The target is the bacterial enzyme S-adenosylmethionine:tRNA ribosyltransferase-isomerase.

Target sequence: MKLSEITFDVPGKLVAQYPIEKRDECRLMVVNRKERSYDEKIFKDVIDYLNEGDAIVVNDTRVFPARVFGVKEKTDAQVELLLLRQLEKTMWEVLVKPARKVRVGNRIQITEDLGCDVIDNTTSGGRVVRFDYNGADFFDLIGKVGKTPLPPYIKREAEEKDKTTYQTVYAKKNGAIAAPTAGLHFTEELLEKIKAKGVKIIPITLHVGLGTFRPIQVEDISRHSMDSEYYEVSPESAEEINEVKRNGGKIFAVGTTVVRALETIATVDKFVKANSGWTDKFIHPPYMFKIVDGLITNFHFSGSTLFLLTCAFASHDMMMEAYKMAIKKKYRFHSYGDAMLIV

Starting binder, a 94-residue miniprotein: SKDLQDSLDTLLMVMQHMYNNGSLSQLISKKQLEELKQKATEIFNKFVSQAEGDKDIDYKKMRKEMSKLVEDYVGETEQYHFLAIVIDFLFSDQ

Backbone model:
């Protein structure tokens, strides 16, 4: 498959800049893979596709602010960091501003309890830094003082409400730079109704980084490499998923991040084994899904690995037709936009 | 200022890095990369010169013009979206 085959034009006015007031009242396109049909619904109607004994699997990652301010030790110069990629537990690749004031060997203090040392330069003009901190959790410390970057398709500055709005109602585990966007459509009320119907809500963790937005760089997409992202599936969550499968229930993934985590830990018997680690799983056609029966997701941008995963789950032809229809019918795209259910 | 010049230099280095690693070279020619870098520099210089004296730089408008410039060369691609984040970071007024 060539990169040009997953390229399409989305009018800029269809990129949602703000969520609708009631987030579960956005539009839902239902794609039926077997019947090759397309239905138009409202997101809260997703419950009509879930039956007692089924499960939705959600990503409980919590967006933490990736832009942080610091003061350079000795000079008190104000500097800013954009966290790009975690290299190790305490080591990150960052961009810095202003770059001329941030040199190898410098120390930057962010709070009394959080600072970093500049270890190296990068070829992109950035830095490698090593954080040190007093406290239990790096991401909690960053979350208290950082500024959340907007997703790249939102052409406005971050607002304080975006810390709350750009977060799922089930977010618990700090570590993401971006929200698991399909999860943004759920409300507490909808989740309670789903539970009341006898559907399990099962968490996994995958920390979404800026690597999700790193472009496909090759014409032949099969040669593209994904950045590694941290995932964690607890023994409790794995057992719940496996119980649903043993009892003949269906597994609905909420977002492509859940699909990537589940397919990373899938066994040959099409069950899951609890694990944690770093995944670079790249899902593209052709691919045989082992765990997921249904996918709840957003409308993705052109040429993205996210769109390509939906092509693998349904088909290239179906996804191109669905997107053409969605554009014609003025569905809204990306994090704050409308949703798709693929069954 | 020298801090803003560093931000421009960083942006140009990011663009060059993305070209060298194949990310941008799939979408634009080397000639188009140099044009993009030159036009980004022109936008930067325009806003810096307009702010001479006691006037503040209109960072919001500068970021919009730079992001639009990138979009004009590469379209609404993942490369555009990444560079938009970088532009937002480098040219914020905080």
């Amino acid at each position: 498959m060539k990169l040009s085959e997953i390229t399409f034009d989305v009018p800029g006015k269809l990129v949602a800049q703000y969520p609708i007031e009631k987030r579960d009242e956005c539009r839902l396109m239902v794609v039926n893979r077997k019947e090759r049909s397309y239905d138009e619904k409202i997101f809260k109607d997703v419950i009509d596709y879930l039956n007692e004994g089924d499960a939705i699997v959600v990503n409980d990652t919590r967006v933490f602010p990736a832009r942080v301010f610091g003061v350079k030790e000795k000079t008190d110069a104000q500097v800013e960091l954009l966290l790009l990629r975690q290299l190790e537990k305490t080591m990150w690749e960052v961009l810095v501003k202003p770059a001329r004031k941030v040199r190898v060997g410098n120390r930057i203090q962010i709070t009394e309890d959080l600072g970093c040392d500049v270890i190296d330069n990068t070829t992109s003009g950035g830095r490698v830094v090593r954080f040190d901190y007093n406290g239990a959790d790096f991401f909690d410390l960053i979350g208290k003082v950082g500024k959340t970057p907007l997703p790249p398709y939102i052409k406005r500055e971050a607002e304080e409400k975006d810390k709350t709005t750009y977060q799922t109602v089930y977010a618990k585990k700090n570590g993401a730079i971006a929200a698991p966007t399909a999860g943004l459509h759920f409300t507490e009320e909808l989740l309670e109704k789903i539970k009341a119907k006898g559907v399990k809500i099962i968490p996994i963790t995958l920390h979404v980084g800026l690597g999700t937005f790193r472009p496909i760089q090759v014409e032949d997409i099969s040669r593209h490499s994904m950045d590694s992202e941290y995932y964690e599936v607890s023994p409790e969550s794995a057992e719940e998923i496996n119980e649903v499968k043993r009892n003949g229930g269906k597994i609905f993934a909420v977002g492509t991040t859940v699909v990537r985590a589940l397919e990373t830990i899938a066994t040959v018997d099409k069950f899951v084994k609890a694990n944690s680690g770093w995944t670079d799983k790249f899902i593209h056609p052709p691919y045989m899904f082992k765990i997921v029966d249904g996918l709840i997701t957003n409308f993705h941008f052109s040429g993205s690995t996210l769109f390509l995963l939906t092509c693998a789950f349904a088909s290239h032809d179906m996804m191109m037709e669905a997107y053409k229809m969605a554009i014609k019918k003025k569905y809204r795209f990306h994090s704050y936009g409308d949703a798709m259910l693929i069954v | 200022s020298k801090d803003l010049q560093d931000s421009l230099d960083t942006l140009l280095m990011v663009m060059q890095h993305m070209y060298n690693n194949g990310s941008l070279s799939q979408l634009i020619s080397k000639k188009q990369l140099e044009e993009l870098k030159q036009k980004a520099t022109e936008i930067f210089n325009k806003f810096v010169s307009q702010a001479e004296g006691d006037k503040d730089i209109d960072y919001k408008k500068m970021r919009k013009e730079m992001s639009k410039l990138v979009e004009d060369y590469v379209g609404e691609t993942e490369q555009y979206h990444f560079l938009a984040i970088v532009i937002d970071f480098l040219f914020s007024d905080q």

All structures and binding outcomes here are computed predictions, not assay measurements.

Problem: How does the starting binder respond to p.Phe89Met + p.Asp93Leu?

Solution: This mutant is predicted to diminish binding. Binder Phe89, in helix 5, rests against target Arg67, Glu80, Leu81, Leu82, Leu95, Val96 and Lys97. Methionine keeps all but Arg67, and binder Ser92 loses its hydrogen bonds to target Arg67 and Lys97. Position 93 makes no lasting contact either way, so the missing ring is the likelier cause. The starting binder remains the working design.

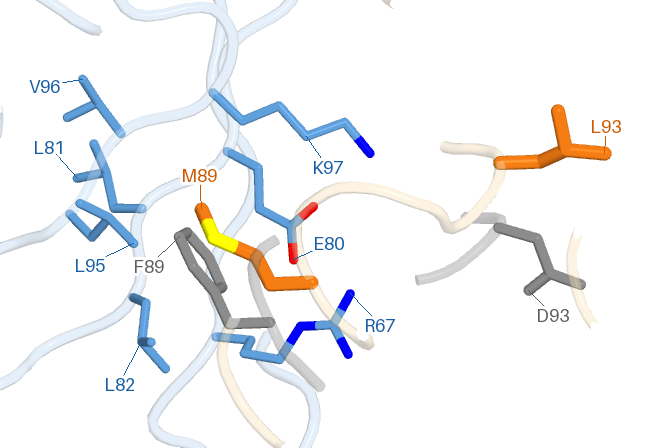
The p.Phe89Met + p.Asp93Leu site near target Arg67, Leu82 and Lys97, with old side chains gray, new ones orange and target residues blue. These views use one predicted model apiece and draw its polar contacts as dashes; the text counts only contacts that most of the models share.

Problem: What follows from p.Asp3Asn + p.Gly22Ala + p.Glu78Lys + p.Phe89Ile?

Solution: Binding is predicted to diminish sharply, and no reliable complex emerges. The swaps remove the charge pairing binder Asp3 with target Arg100 and Lys101, reverse the charge at 78 beside target Pro215 and Ser304, and take away the ring at 89. Any could contribute, and none is kept.

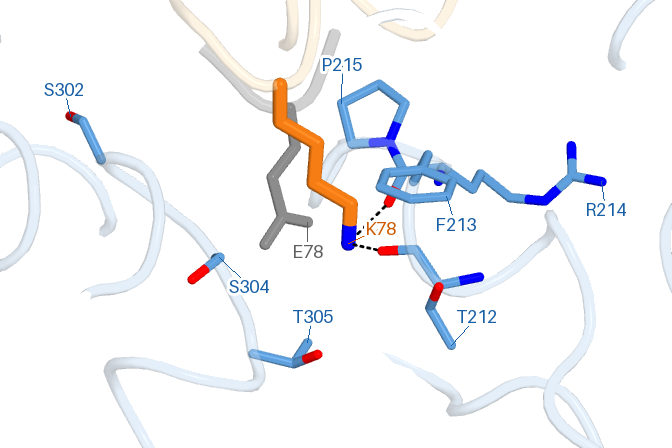
The p.Glu78Lys swap near target Phe213, Pro215 and Ser304.

Problem: What does p.Arg63Lys + p.Glu78His do?

Solution: The pair is predicted to diminish binding. Binder Lys63 preserves the salt bridge to target Glu157. Binder His78 leaves target Phe213 but hydrogen-bonds to the backbone of target Ser302, Gly303 and Ser304. Meanwhile, binder Ser92 and Gln94 lose hydrogen bonds to target Lys97 and Lys147, which may outweigh the local gains. The working design stands.

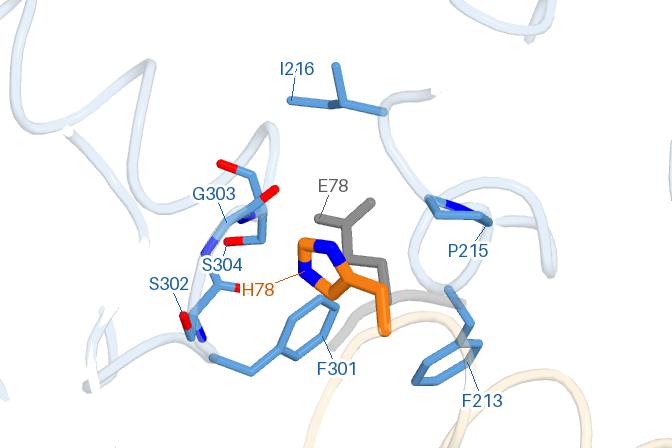
The p.Glu78His swap beside target Pro215, Ser302, Gly303 and Ser304.

Problem: How does p.Lys2Asp + p.Ser23His compare?

Solution: Predicted binding is essentially unchanged. Binder position 2 now only grazes target Arg100, while position 23, in helix 2, trades target Gln217 for Phe213 and Pro215. These shifts may cancel or simply matter little, and neither swap is adopted.

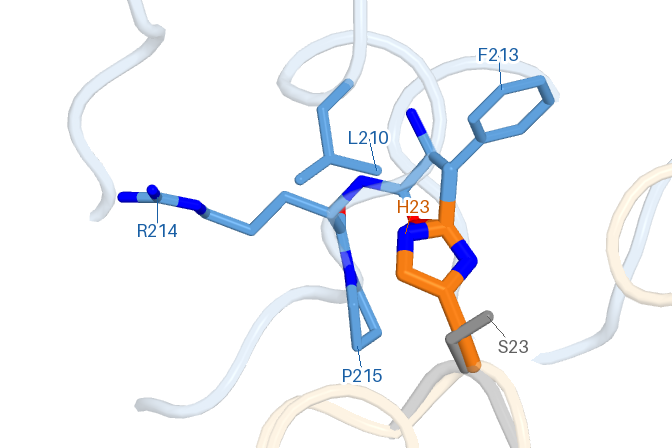
The p.Ser23His swap near target Phe213 and Pro215, with the old binder overlaid on the new pose.

Problem: What comes of p.Lys64Arg + p.Glu76Tyr + p.Asp88Asn + p.Leu90His?

Solution: Together they are predicted to boost binding. In the loop before helix 5, binder Glu76 only skimmed the target. Tyrosine lies against target Val10, Gly12, Val15 and Phe301 and hydrogen-bonds to Lys155, a plausible match of ring and hydroxyl to a largely nonpolar patch. Binder His90 settles against target Lys97, Arg64 brushes target Lys155, and Asn88 gives up a salt bridge to target Arg67. No swap can take sole credit, and all four enter the working design.

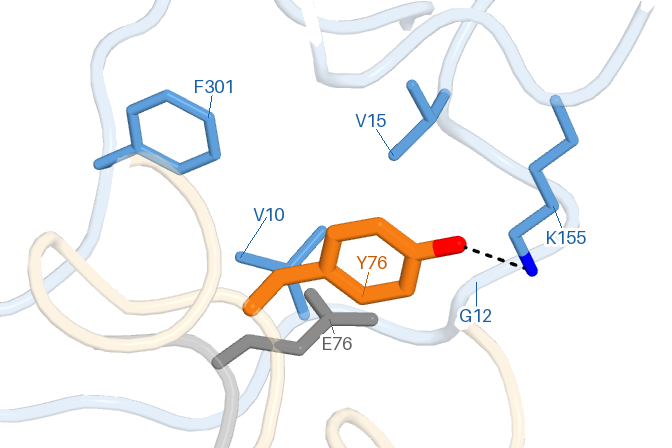
The p.Glu76Tyr swap among target Val10, Gly12, Val15, Lys155 and Phe301.

Problem: Does p.Tyr76Asp + p.Asn88Asp make a difference?

Solution: It is predicted to diminish binding. Binder Asp76 keeps target Val10 and hydrogen-bonds to His334, but loses Gly12, Val15, Phe301 and Lys155. A small charged group probably covers this patch poorly. Binder Asp88 hardly reaches target Arg67, so the earlier salt bridge does not return. Tyr76 and Asn88 stay in the working design.

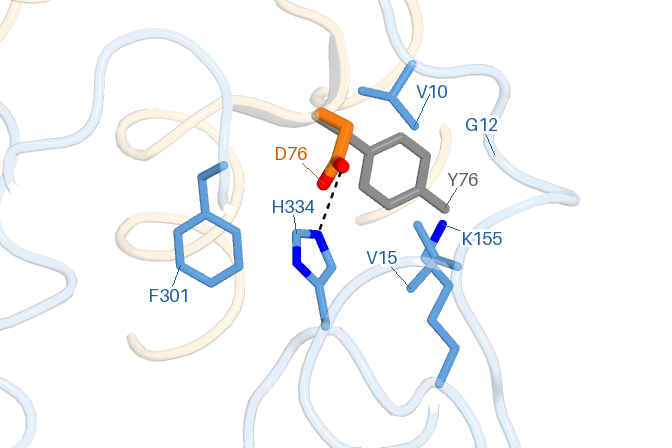
The p.Tyr76Asp swap near target Val10, Lys155 and His334.

Problem: What is the effect of p.Phe47Ile + p.Phe82Asp?

Solution: This mutant is predicted to boost binding. Binder Phe82 leaned on target Ser124, whereas aspartate hydrogen-bonds to target Thr212 and to the backbone of Thr212 and Phe213. A carboxylate suits the exposed backbone amides of a loop, which may explain the gain. Binder position 47, in helix 3, makes no lasting target contact, though it could act through the fold. Both swaps join the working design.

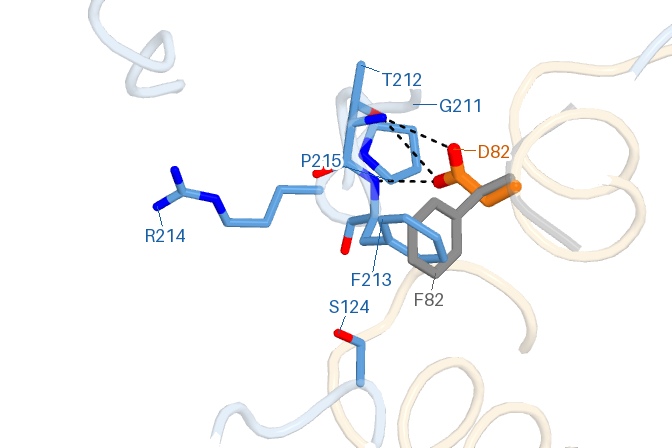
The p.Phe82Asp swap beside target Ser124, Thr212 and Phe213.

Problem: How does p.His81Pro + p.His90Leu fare?

Solution: Binding is predicted to diminish. Binder Pro81 still meets target Pro152 and Phe301, so its contacts do not explain the loss, although proline may strain helix 5. Binder Leu90 has much less contact with target Lys97 than histidine had. Both histidines are retained.

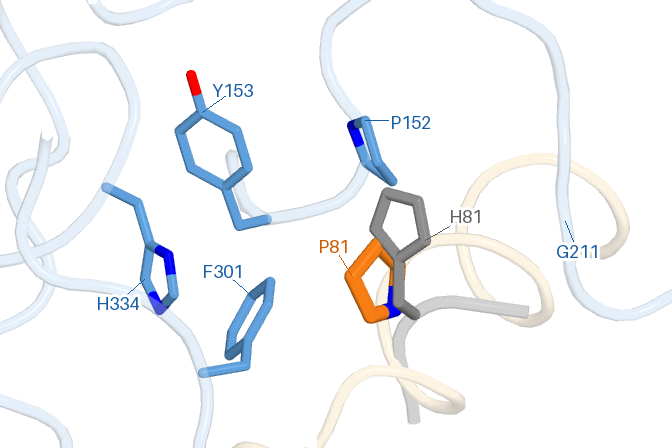
The p.His81Pro swap next to target Pro152 and Phe301.

Problem: What happens with p.Lys60Arg + p.Glu78Asp + p.Asn88Thr + p.Phe89Leu?

Solution: The set is predicted to diminish binding greatly, leaving no trustworthy pose. In the working design, binder Asn88 touches target Leu150 and hydrogen-bonds to the Pro151 backbone, which threonine may be too short to reach. Binder positions 78 and 89 also shrink, so several modest changes may add up. The mutant is set aside.

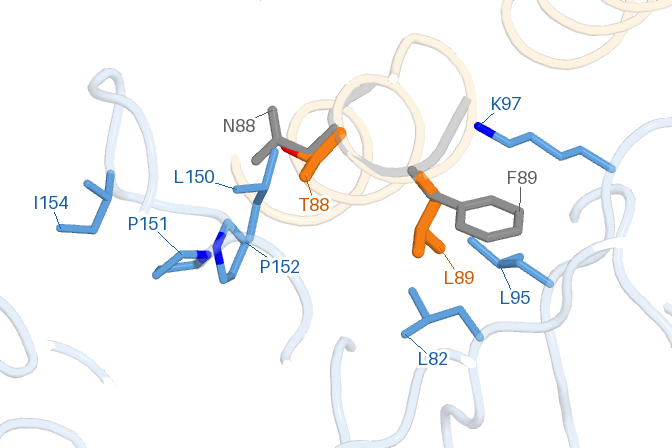
The p.Phe89Leu and p.Asn88Thr swaps near target Leu82, Lys97 and Pro151, overlaid on the earlier design's pose.

Problem: Where does p.Lys60Met + p.Gln79Lys + p.Val86Ile + p.Gln94Ile lead?

Solution: It is predicted to leave binding about level. Binder Met60 meets target Glu157 as lysine did, and Lys79 exchanges contact with target Pro215 for a hydrogen bond to the Arg214 backbone. Binder Ile86 adds target Leu95, while Ile94 loosens against target Phe69. These positions seem fairly tolerant, and the working design is unchanged.

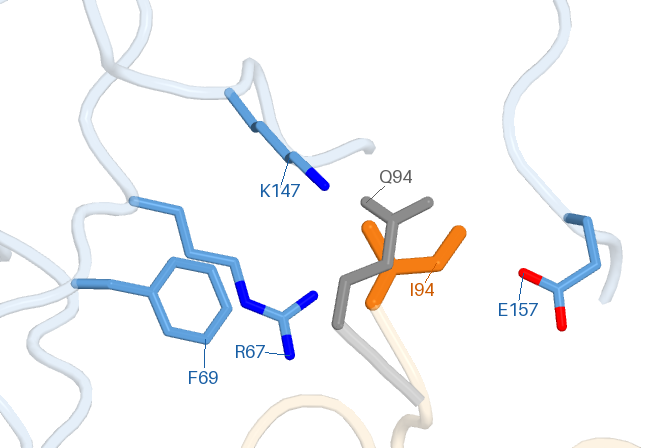
The p.Gln94Ile swap near target Phe69 and Lys147.

Problem: What results from p.Val14Leu + p.Arg63Tyr + p.His90Asp + p.Gln94Glu?

Solution: Predicted binding diminishes steeply, and the binder cannot be placed with confidence. Tyrosine at binder position 63 cannot form arginine's salt bridge to target Glu157, and Asp90 lacks the ring that lay against target Lys97. Both are suspects, but the other swaps cannot be cleared. None is carried forward.

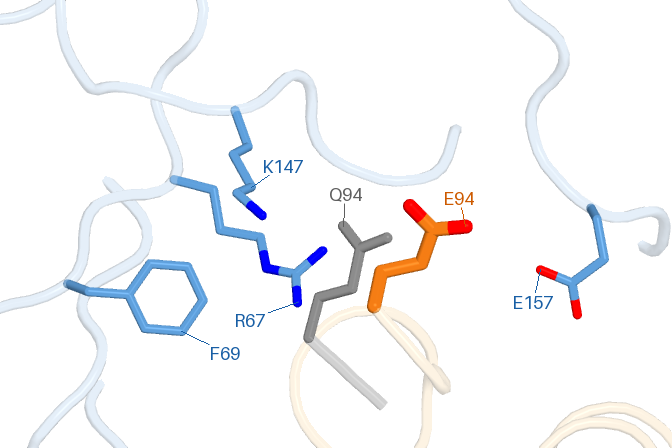
The p.Gln94Glu swap near target Arg67, Phe69 and Lys147, overlaid on the earlier design's pose.

Problem: How does p.Thr10Leu + p.Glu78Gln + p.Asp82Asn + p.Asn88Ser turn out?

Solution: This combination is predicted to diminish binding by a wide margin. Binder Asn82 keeps a hydrogen bond to the target Thr212 backbone but loses Phe213. Binder Gln78 shifts from target Ser304 toward Thr212 and Ser302, Ser88 loses steady contact, and position 10 remains marginal. Neutralizing both acids while shortening residue 88 may loosen helix 5. The working design stays.

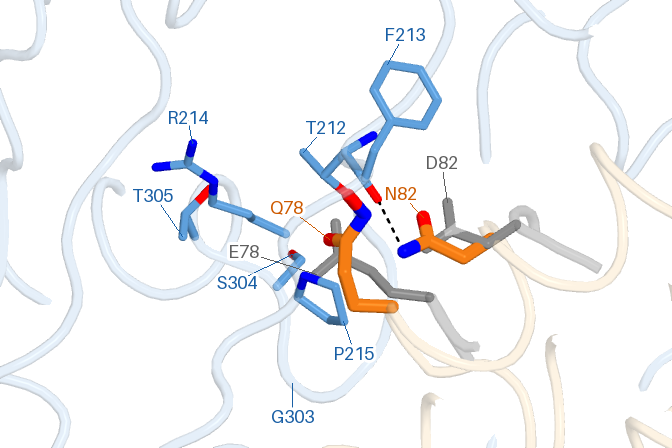
The p.Glu78Gln and p.Asp82Asn swaps beside target Thr212, Phe213 and Ser304.

Problem: What about p.Asp3Glu + p.Tyr76Leu + p.Asp82Phe + p.Asn88Asp?

Solution: These swaps are predicted to diminish binding. Binder Glu3 pairs with target Lys101 but no longer Arg100. Binder Leu76 finds target Val10, Phe301 and Ser302 but cannot hydrogen-bond to Lys155 as tyrosine did. Binder Phe82 forfeits the hydrogen bonds to target Thr212 and Phe213, and Asp88 the one to target Pro151. Nonpolar contact apparently does not make up for these polar links, and nothing is kept.

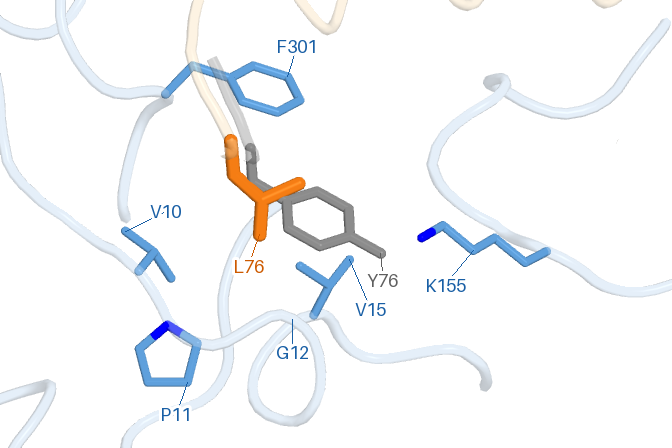
The p.Tyr76Leu swap near target Val10, Lys155 and Phe301.

Problem: What does p.Asp6Glu + p.His90Gln bring?

Solution: Binding is predicted to diminish. Binder Asp6, in helix 1, nestles against target Pro98, Ala99 and Arg100 and hydrogen-bonds to the backbone of the latter two. Glutamate only touches Arg100, suggesting that length matters as well as charge. Binder Gln90 trades contact with target Lys97 for a hydrogen bond to the Val96 backbone. Neither swap is adopted.

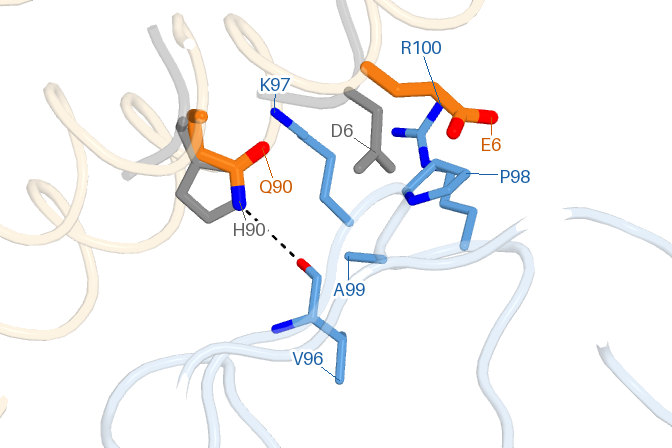
The p.Asp6Glu + p.His90Gln swaps along target Val96 to Arg100.

The best design overall, predicted to bind better than the start through a confidently modelled interface, carries p.Phe47Ile + p.Lys64Arg + p.Glu76Tyr + p.Phe82Asp + p.Asp88Asn + p.Leu90His.

Final sequence: SKDLQDSLDTLLMVMQHMYNNGSLSQLISKKQLEELKQKATEIFNKIVSQAEGDKDIDYKKMRREMSKLVEDYVGYTEQYHDLAIVINFHFSDQ

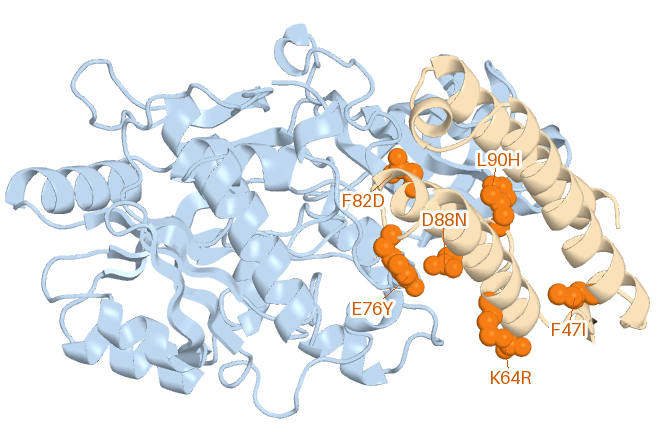
The final complex, with the target pale blue, the binder pale orange and side chains that differ from the start as orange spheres.

Since every swap came in a group, the preferences at single positions are inferences. The predictions favor an interface built on binder helix 5 and the loop before it. They favor aromatic rings at binder Tyr76, by target Gly12, Val15 and Lys155, at Phe89, by target Leu82 and Leu95, and at His90, by target Lys97. They also favor glutamate at 78 beside target Ser304, aspartate at 82 for the Thr212 and Phe213 backbone, and asparagine at 88 for the Pro151 backbone. Outside that helix, they favor short acids at binder positions 3 and 6 facing target Pro98 to Lys101, and a positive charge at 63 facing target Glu157. They disfavor removing those rings, proline at 81, and altering the length or charge of those acids.